A nanobody against a bacterial plasmid stabilization protein, read one variant at a time

The most distinctive feature of this site is a phenylalanine that lies open on a beta strand of the target, a bacterial plasmid stabilization protein, with a lysine two residues before it and a proline directly after. The binder is a nanobody. Every structure and ranking below is computed, not measured: the comparisons rest on how a model scores the interface, and whether any of these designs binds in reality is unknown.

Target sequence: MYKVFPHKKAVKYYESLDDKTARRINKAIDAISRNPLEGLHIKRLRGTHGGKYRYAVGDLRIVYRVNSEEKTVLIEAIGPRGDIYK
Starting nanobody: QVQLVESGGGVVQAGGSLRLSCAASGSTFSINFMAWYRQAPGNVRRLVAAIIVSFRMINYEDSVRGRFTISRDNAENTVSLQMNSLKPEDTAIYYCNVRGEYDDYGNYDDSWGQGTQVTVSS

Residues are numbered sequentially along each chain, so the nanobody numbers do not follow an antibody scheme. The strand phenylalanine is the target's Phe5, and its neighbors are Lys3, Val4 and Pro6. Beside the strand, two helices offer a greasy patch of Val11, Tyr14 and Ile29, edged by the polar or charged Asn26, Asp30 and Arg34. In the starting model, CDR2 of the nanobody lies over the helices, with its Phe55 in the greasy patch, while CDR3 runs along Phe5 and toward the target's His7 and Glu70.

The first variant carries two replacements, asparagine 59 to aspartate and aspartate 104 to serine. Asn59, in CDR2, packs against the target's Met1 and hydrogen-bonds to its Asp30; Asp104, in CDR3, hydrogen-bonds to His7 through both side chain and backbone. The variant is predicted to bind worse than the starting design, which remains the incumbent. The model gives no reliable placement for either new side chain, so the contacts explain little. One possible cost is that Asp59 would put a second negative charge near Asp30.

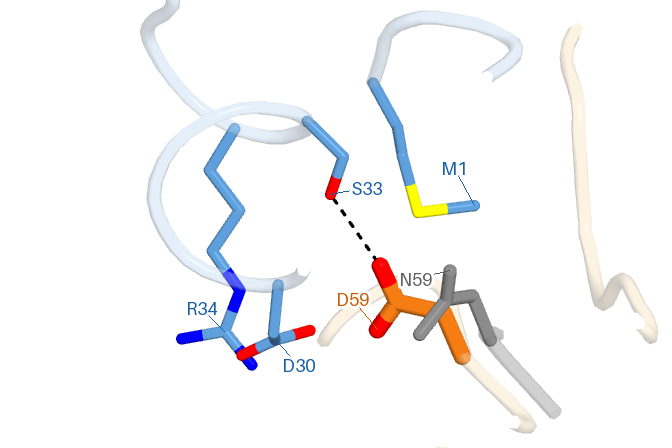
The binder replacement asparagine 59 to aspartate, with the old side chain in gray, the new one in orange, and the target's Met1, Asp30, Ser33 and Arg34 in blue. The close-ups each come from a single predicted structure, whose polar contacts are dashed; the text follows the consensus of the predictions, so the two can differ.

The next variant pairs phenylalanine 55 to tyrosine in CDR2 with tyrosine 102 to phenylalanine in CDR3. Phe55 packs on the target's Pro6, Val11, Tyr14 and Ile29, and its backbone hydrogen-bonds to Tyr14 and Asn26. Tyr102 packs on Phe5, Pro6, His7 and Leu74, and hydrogen-bonds to Glu76 and to the backbone of Ile75. The pair scores below the incumbent, which stays. Again the new side chains cannot be placed with confidence. The exchange adds a hydroxyl in a greasy patch and removes one that had hydrogen-bonding partners, and either could plausibly cost something.

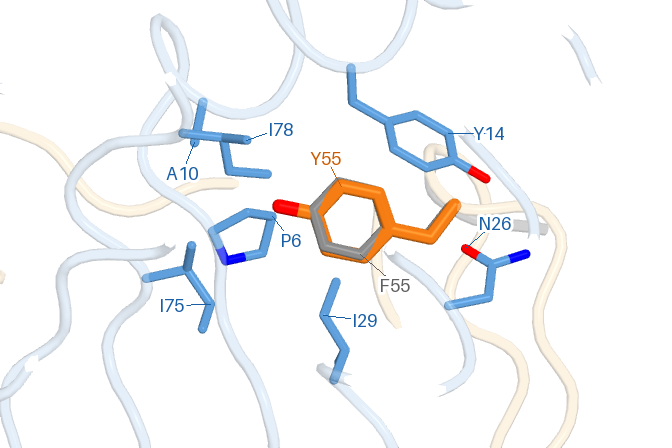
The binder replacement phenylalanine 55 to tyrosine, near the target's Pro6, Tyr14, Asn26 and Ile29.

Asparagine 59 changes again, this time to lysine, together with glycine 100 to arginine in CDR3. Asn59 still offers its contact with Met1 and its hydrogen bond to Asp30, whereas Gly100 only grazes Phe5. This variant is also expected to hurt, and the incumbent holds. Lysine has the charge to suit Asp30, yet the variant falls short; with no dependable placement for either residue, the contacts do not say why.

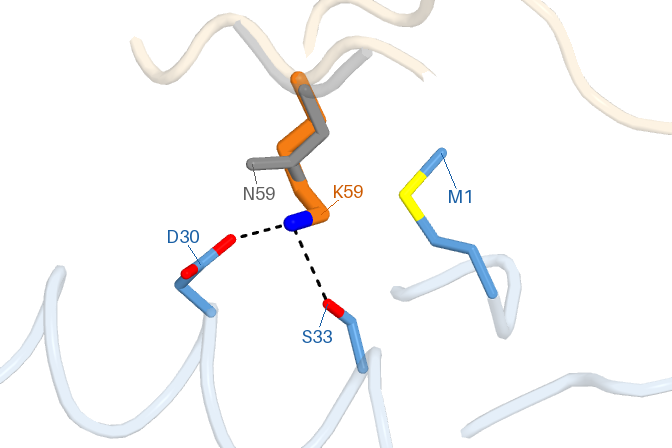
The binder replacement asparagine 59 to lysine, near the target's Met1, Asp30 and Ser33.

A single replacement follows, phenylalanine 55 to isoleucine, at the CDR2 residue that fills the greasy patch. It scores level with the incumbent and is not carried forward. Ile55 keeps both backbone hydrogen bonds, to Tyr14 and Asn26, but its side chain now packs only on Tyr14. Isoleucine is smaller but still greasy, which may be why the lost packing shows no clear cost.

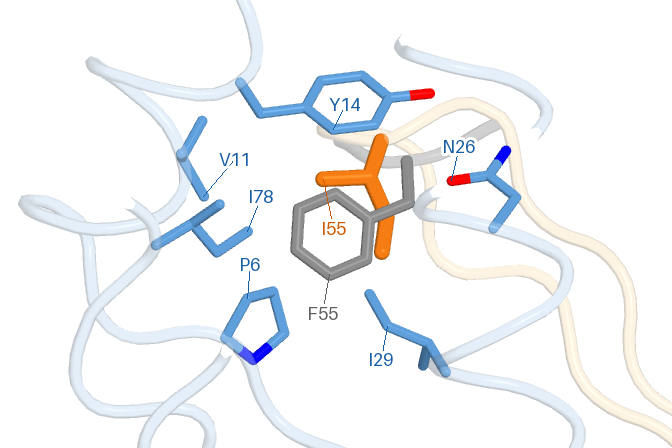
The binder replacement phenylalanine 55 to isoleucine, near the target's Pro6, Val11, Tyr14 and Ile29.

Attention moves to the start of CDR3, with arginine 99 to serine as the only replacement. Arg99 packs on Phe5 and sits close to the target's Lys3, which carries the same charge. This variant is predicted to bind far better and becomes the incumbent. Ser99 still packs on Phe5 and now hydrogen-bonds to Lys3, as does the binder's Asn97. The likely reason is that a repulsion between two positive charges has been removed.

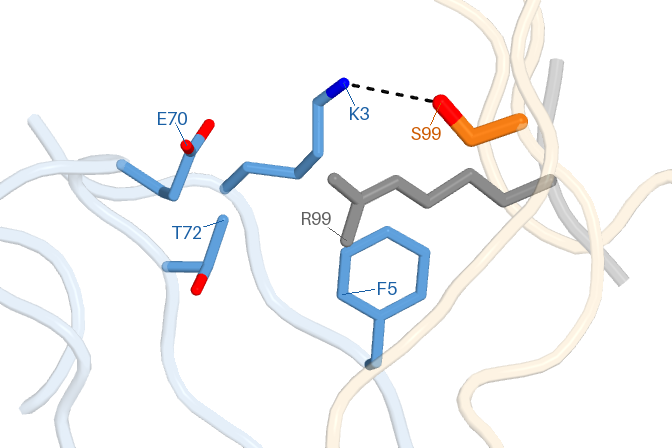
The binder replacement arginine 99 to serine, near the target's Lys3, Phe5, Glu70 and Thr72.

With Ser99 in place, three replacements come together: isoleucine 52 to glutamine in CDR2, and tyrosine 102 to serine and tyrosine 108 to glutamate in CDR3. Ile52 packs on the target's Val4 and Pro6, Tyr102 on Phe5 and Leu74, and Tyr108 on Phe5. The variant scores below the incumbent and is set aside. Gln52 keeps Val4 and hydrogen-bonds to its backbone but loses Pro6, Ser102 keeps only Phe5, and Glu108 has no steady contact with the target. Polar groups have replaced greasy or aromatic ones on a largely greasy surface, a plausible cost that cannot be assigned to any one position.

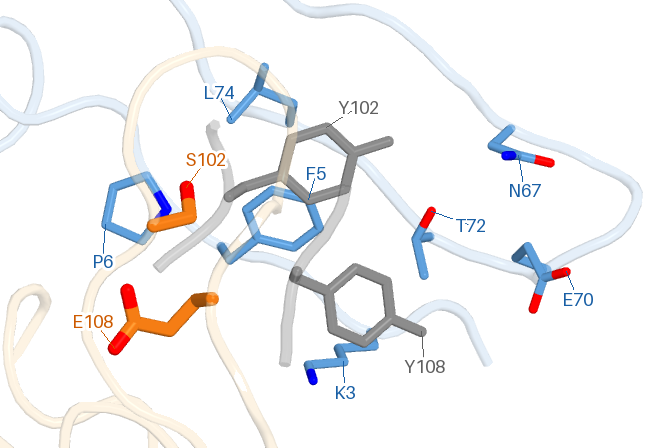
The binder replacements tyrosine 102 to serine and tyrosine 108 to glutamate, near the target's Phe5, Pro6, Glu70 and Leu74.

Another CDR3 trio replaces serine 99 with aspartate, tyrosine 102 with leucine and aspartate 104 with alanine. Ser99 hydrogen-bonds to Lys3 and packs on Phe5, Tyr102 packs on Phe5 and Leu74, and Asp104 hydrogen-bonds to His7. The variant is predicted to bind far worse, so the incumbent stands. Asp99 does form a salt bridge with Lys3, but the one from the binder's Asp110 to the same lysine disappears. Leu102 packs on Phe5 and His7, and Ala104 has no steady contact. The new salt bridge may largely stand in for an old one, though the three effects cannot be separated.

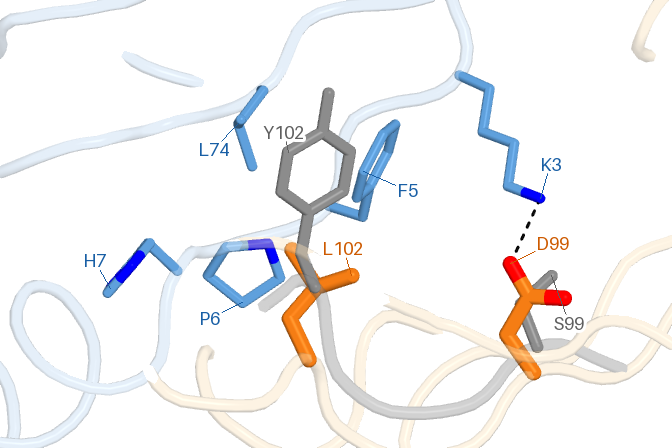
The binder replacements serine 99 to aspartate and tyrosine 102 to leucine, with the old binder laid onto the new pose, near the target's Lys3, Phe5, His7 and Leu74.

Next comes asparagine 97 to tyrosine, alone, at a CDR3 residue that hydrogen-bonds to Lys3. It is expected to hurt, and the incumbent keeps Asn97. Tyr97 makes only slight contact with Lys3 and Phe5, and Lys3 also loses its hydrogen bond from Ser99 and its salt bridge from Asp110. A bulky ring in place of a small polar side chain probably disturbs this cluster.

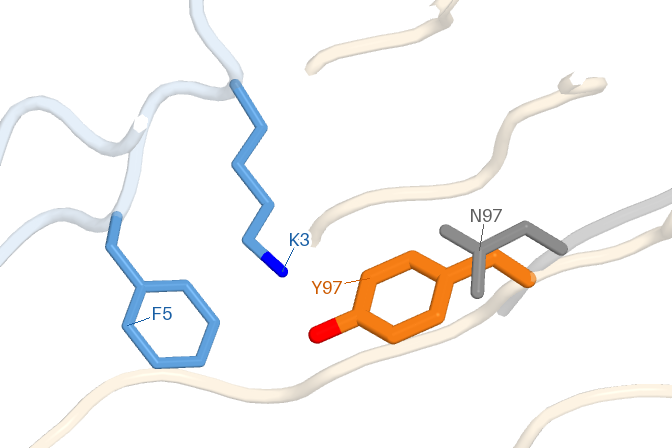
The binder replacement asparagine 97 to tyrosine, near the target's Lys3 and Phe5.

Three loops change at once in the following variant: phenylalanine 33 to valine in CDR1, methionine 57 to alanine in CDR2 and glutamate 101 to leucine in CDR3. Phe33 packs on Lys3; Met57 packs on Asn26, Ile29 and Asp30; Glu101 forms a salt bridge with the target's Lys8. The trio scores above the incumbent and replaces it. Val33 keeps its contact with Lys3, Ala57 keeps only Asn26, and Leu101 packs on Pro6, Lys8 and Val11. Greasy contact from Leu101 may outweigh the lost salt bridge, but the three replacements are untested separately.

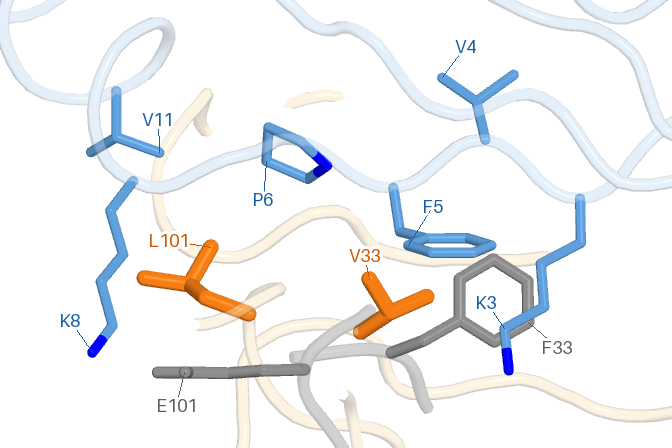
The binder replacements phenylalanine 33 to valine and glutamate 101 to leucine, near the target's Lys3, Pro6, Lys8 and Val11.

All three replacements in the next variant are aromatic: isoleucine 52 to phenylalanine, phenylalanine 55 to tryptophan and tyrosine 102 to phenylalanine. Ile52 packs on Val4 and Pro6. Phe55 packs on Pro6, Val11, Tyr14, Ile29 and Ile78, with its backbone bonded to Tyr14 and Asn26, and Tyr102 packs on Phe5, His7 and Leu74. The variant is predicted to bind far worse, and the incumbent remains. Phe52 keeps its two contacts, while Trp55 and Phe102 each touch more of the target than before. However, the backbone hydrogen bonds at position 55 are gone, perhaps because the larger tryptophan shifts the loop.

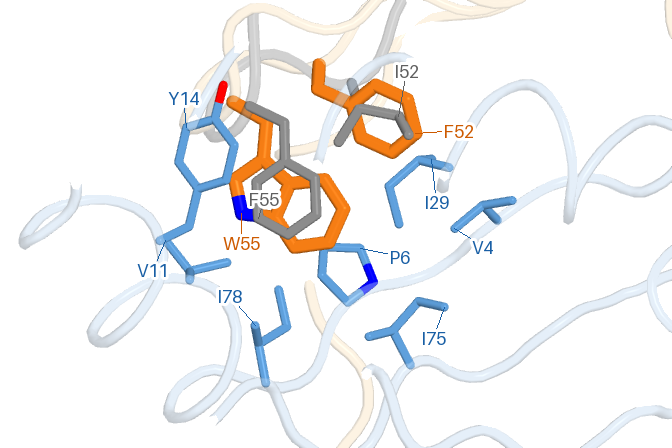
The binder replacements isoleucine 52 to phenylalanine and phenylalanine 55 to tryptophan, near the target's Val4, Pro6, Val11 and Ile29.

The same two CDR2 positions then take isoleucine 52 to glutamate and phenylalanine 55 to tyrosine, starting from the contacts just described. This variant also falls far below the incumbent, which is unchanged. Neither new side chain has a trustworthy placement. Glu52 would bring a charge to a spot where Ile52 meets Val4 and Pro6, a likely but unproven source of trouble.

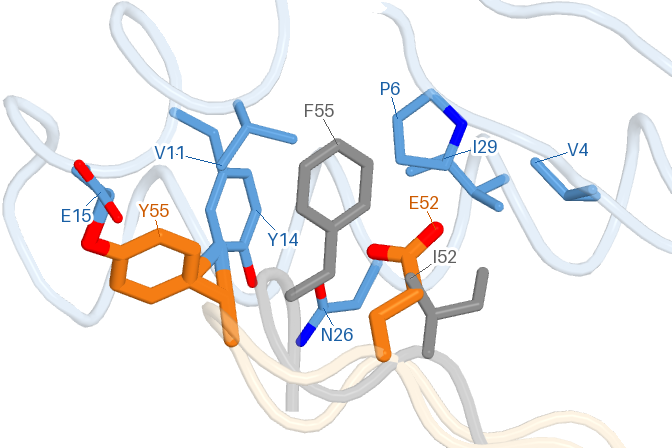
The binder replacements isoleucine 52 to glutamate and phenylalanine 55 to tyrosine, near the target's Val4, Pro6, Tyr14 and Asn26.

In CDR3, tyrosine 108 to threonine is tried alone; the tyrosine packs on Phe5. The result is a tie, and the incumbent retains Tyr108. Thr108 still packs on Phe5, so at this stage the aromatic ring seems to add little that the smaller side chain lacks.

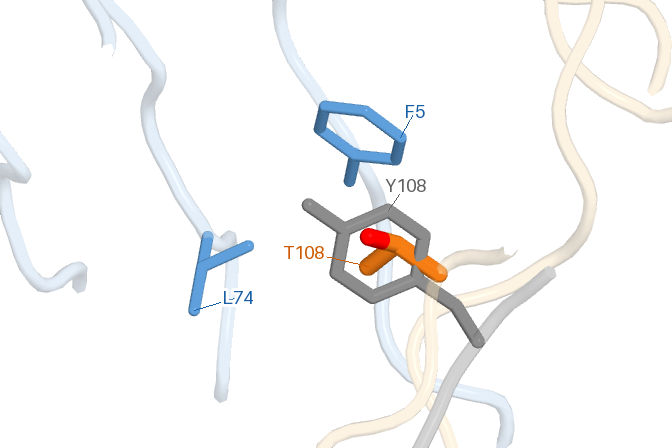
The binder replacement tyrosine 108 to threonine, near the target's Phe5 and Leu74.

Phenylalanine 55 to tyrosine now appears by itself, against the same greasy patch and backbone hydrogen bonds. It is predicted to bind worse, and Phe55 stays in the incumbent. Tyr55 keeps every one of the old contacts and adds a hydrogen bond to the backbone of the target's Ala10, while Leu101 loses its packing on Pro6 and Lys8. The added hydroxyl probably costs more in this greasy setting than its new bond returns.

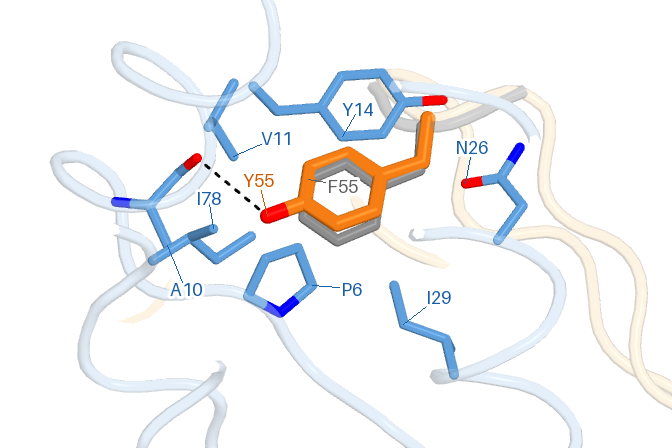
The binder replacement phenylalanine 55 to tyrosine on the later design, near the target's Ala10, Val11, Tyr14 and Asn26.

Asparagine 32 to aspartate in CDR1 is joined by glycine 100 to arginine in CDR3. Asn32 only brushes Pro6, and Gly100 has no steady contact. The pair is expected to help and becomes the incumbent. Asp32 packs on Phe5 and Arg100 lightly grazes it; Leu101 shifts from Pro6 and Lys8 to Phe5, and the binder's Tyr37 hydrogen-bonds to Lys3. A negative charge at position 32 may suit this lysine-bearing surface, but the two replacements are not separated.

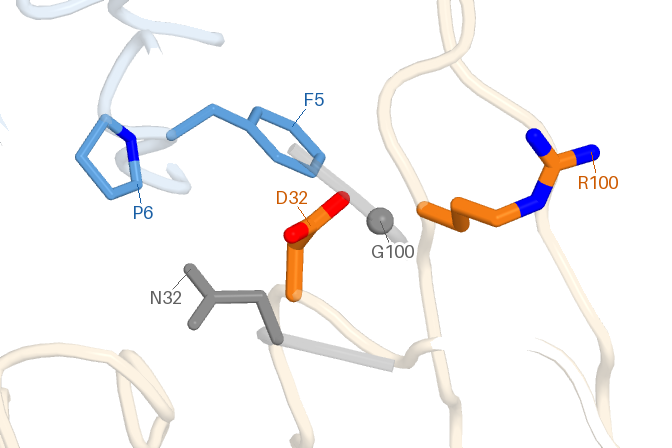
The binder replacements asparagine 32 to aspartate and glycine 100 to arginine, near the target's Phe5 and Pro6.

A mixed variant combines phenylalanine 55 to valine and arginine 56 to tyrosine in CDR2 with asparagine 97 to lysine in CDR3. Phe55 fills the greasy patch, now including Ala10, Arg56 barely reaches Asn26, and Asn97 hydrogen-bonds to Lys3. The variant scores far below the incumbent, which stands. None of the three can be placed reliably. Lys97 would set like charges near each other at Lys3, one plausible cost among several.

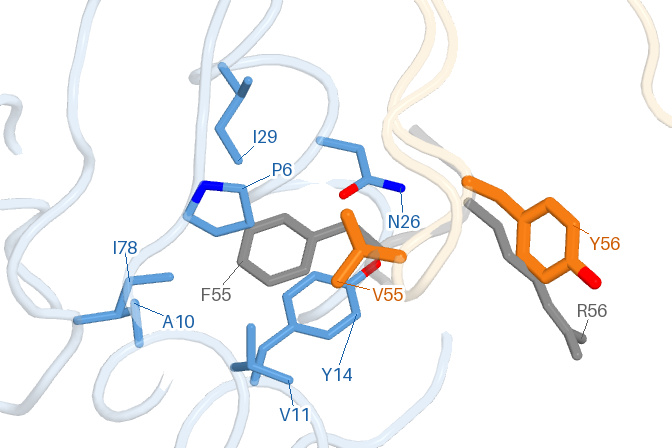
The binder replacements phenylalanine 55 to valine and arginine 56 to tyrosine, laid onto the earlier design's pose, near the target's Pro6, Val11, Tyr14 and Asn26.

Charge changes dominate the next variant: leucine 101 to arginine, tyrosine 108 to aspartate and aspartate 110 to lysine, all toward the end of the binder's chain. Leu101 packs on Phe5 and Leu74; Tyr108 packs on Phe5 and Thr72 and hydrogen-bonds to Glu70; Asp110 forms a salt bridge with Lys3. The variant is predicted to bind worse, leaving the incumbent in place. Arg101 packs on Lys8 and Val11, while Asp108 and Lys110 have no steady contact. The new charges are poorly matched to Lys8, Glu70 and Lys3, which probably contributes.

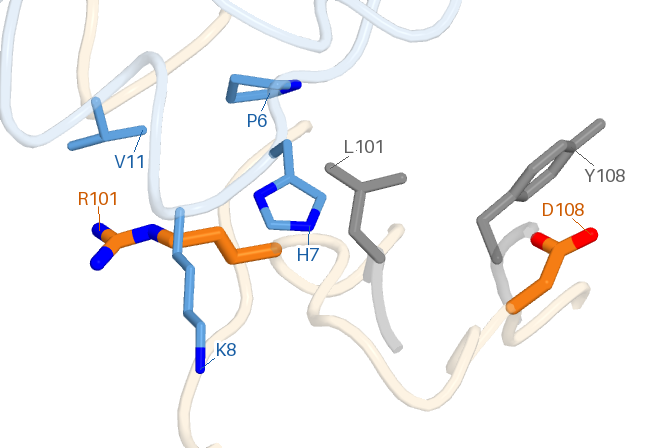
The binder replacements leucine 101 to arginine and tyrosine 108 to aspartate, with the old binder laid onto the new pose, near the target's Pro6, His7, Lys8 and Val11.

Alanine 57 to glycine is a minimal change in CDR2, where the alanine packs on Asn26. There is no meaningful difference in the prediction, and Ala57 is kept. Gly57 barely meets Asn26, which suggests that this small contact contributes little.

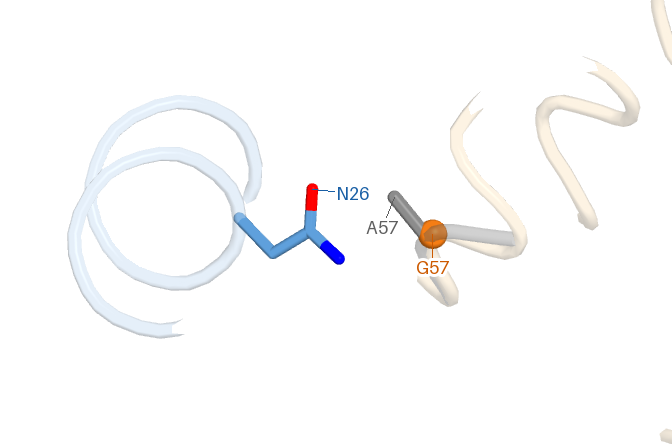
The binder replacement alanine 57 to glycine, near the target's Asn26.

A larger rearrangement combines alanine 50 to tryptophan and isoleucine 52 to methionine in CDR2 with aspartate 104 to histidine in CDR3. Ala50 hardly meets Met1, Ile52 packs on Val4 and Pro6, and Asp104 packs on and hydrogen-bonds to His7. The variant is expected to hurt badly, and the incumbent survives. Trp50 gains packing on Met1, Lys3, Val4, Ile29 and Ser33, plus hydrogen bonds to Ser33 and the backbone of Tyr2. Met52 adds Phe5, and His104 keeps packing but not its hydrogen bond. Meanwhile, Asp32 loses Phe5 and the backbone of Phe55 loses Asn26. The large tryptophan may displace useful neighbors, though the gains on paper leave the size of the drop unexplained.

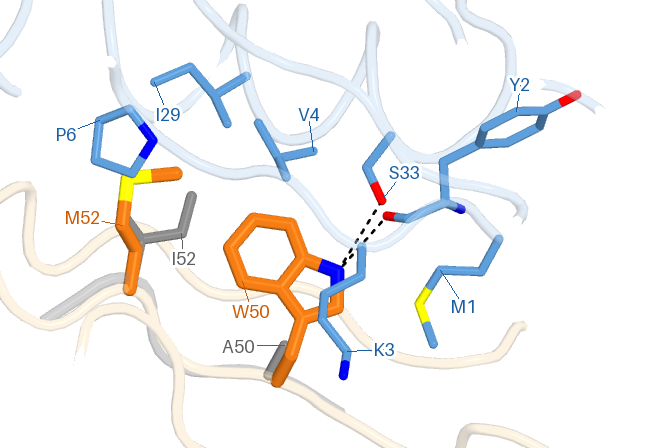
The binder replacements alanine 50 to tryptophan and isoleucine 52 to methionine, near the target's Met1, Lys3, Ile29 and Ser33.

Leucine 101 to glutamine is made alone, at the CDR3 residue packing on Phe5 and Leu74. It lands level with the incumbent, so Leu101 remains. Gln101 keeps Phe5, loses Leu74 and hydrogen-bonds to the backbone of Pro6; that new bond may offset the lost greasy contact.

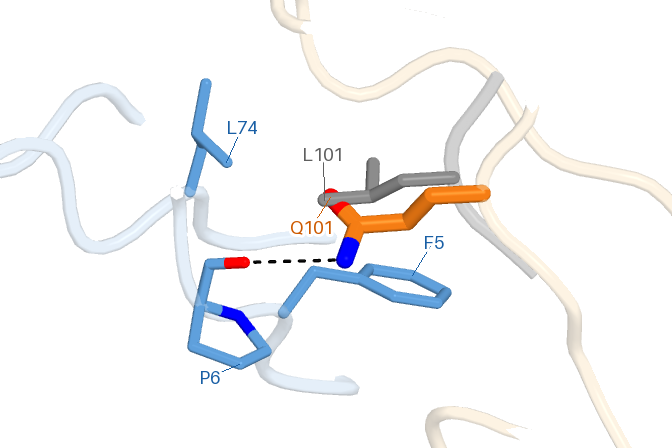
The binder replacement leucine 101 to glutamine, near the target's Phe5, Pro6 and Leu74.

The overall best is therefore the incumbent carrying Asp32, Val33, Ala57, Ser99, Arg100 and Leu101, which is predicted to bind far better than the starting design.

Best design: QVQLVESGGGVVQAGGSLRLSCAASGSTFSIDVMAWYRQAPGNVRRLVAAIIVSFRAINYEDSVRGRFTISRDNAENTVSLQMNSLKPEDTAIYYCNVSRLYDDYGNYDDSWGQGTQVTVSS

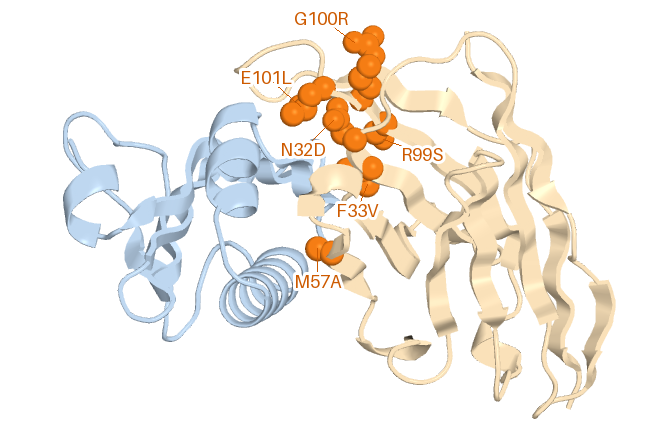
The whole complex of the best design, with the target in pale blue, the binder in pale orange, and the side chains that differ from the start as orange spheres.

What the predictions favor against this target begins at Lys3. It wants small polar or negative partners: Ser99 and Asn97 hydrogen-bond to it, and Asp110 forms a salt bridge. Relieving the like charge at position 99 is the clearest single gain, and a bulky tyrosine at 97 is a clear loss. Adding another acid at 99 is not supported, though it was tried only alongside other changes.

The greasy patch of Pro6, Val11, Tyr14 and Ile29 favors a purely greasy side chain at position 55. Phenylalanine serves well, isoleucine scores about level, and tyrosine alone is worse; tryptophan and valine appear only in combinations that fare far worse. Isoleucine is the safest choice at position 52, since glutamine, glutamate, phenylalanine and methionine all sit in losing variants, though never alone.

Around Phe5, leucine or glutamine suits position 101, while arginine there belongs to a losing group. Position 108 tolerates threonine in place of tyrosine, but acids there appear only in losing groups. Tyr102, Asp104 and Asn59 are best left as they are, because every variant that alters them does worse, always with other changes present. Position 57 can be alanine or glycine. Asp32 with Arg100 is favored as a pair, with no evidence for either alone.

The main things to avoid are positive charge near Lys3, polar groups in the greasy patch, and large aromatic residues added simply to gain contact. Several variants touch more of the target and are still predicted to bind worse.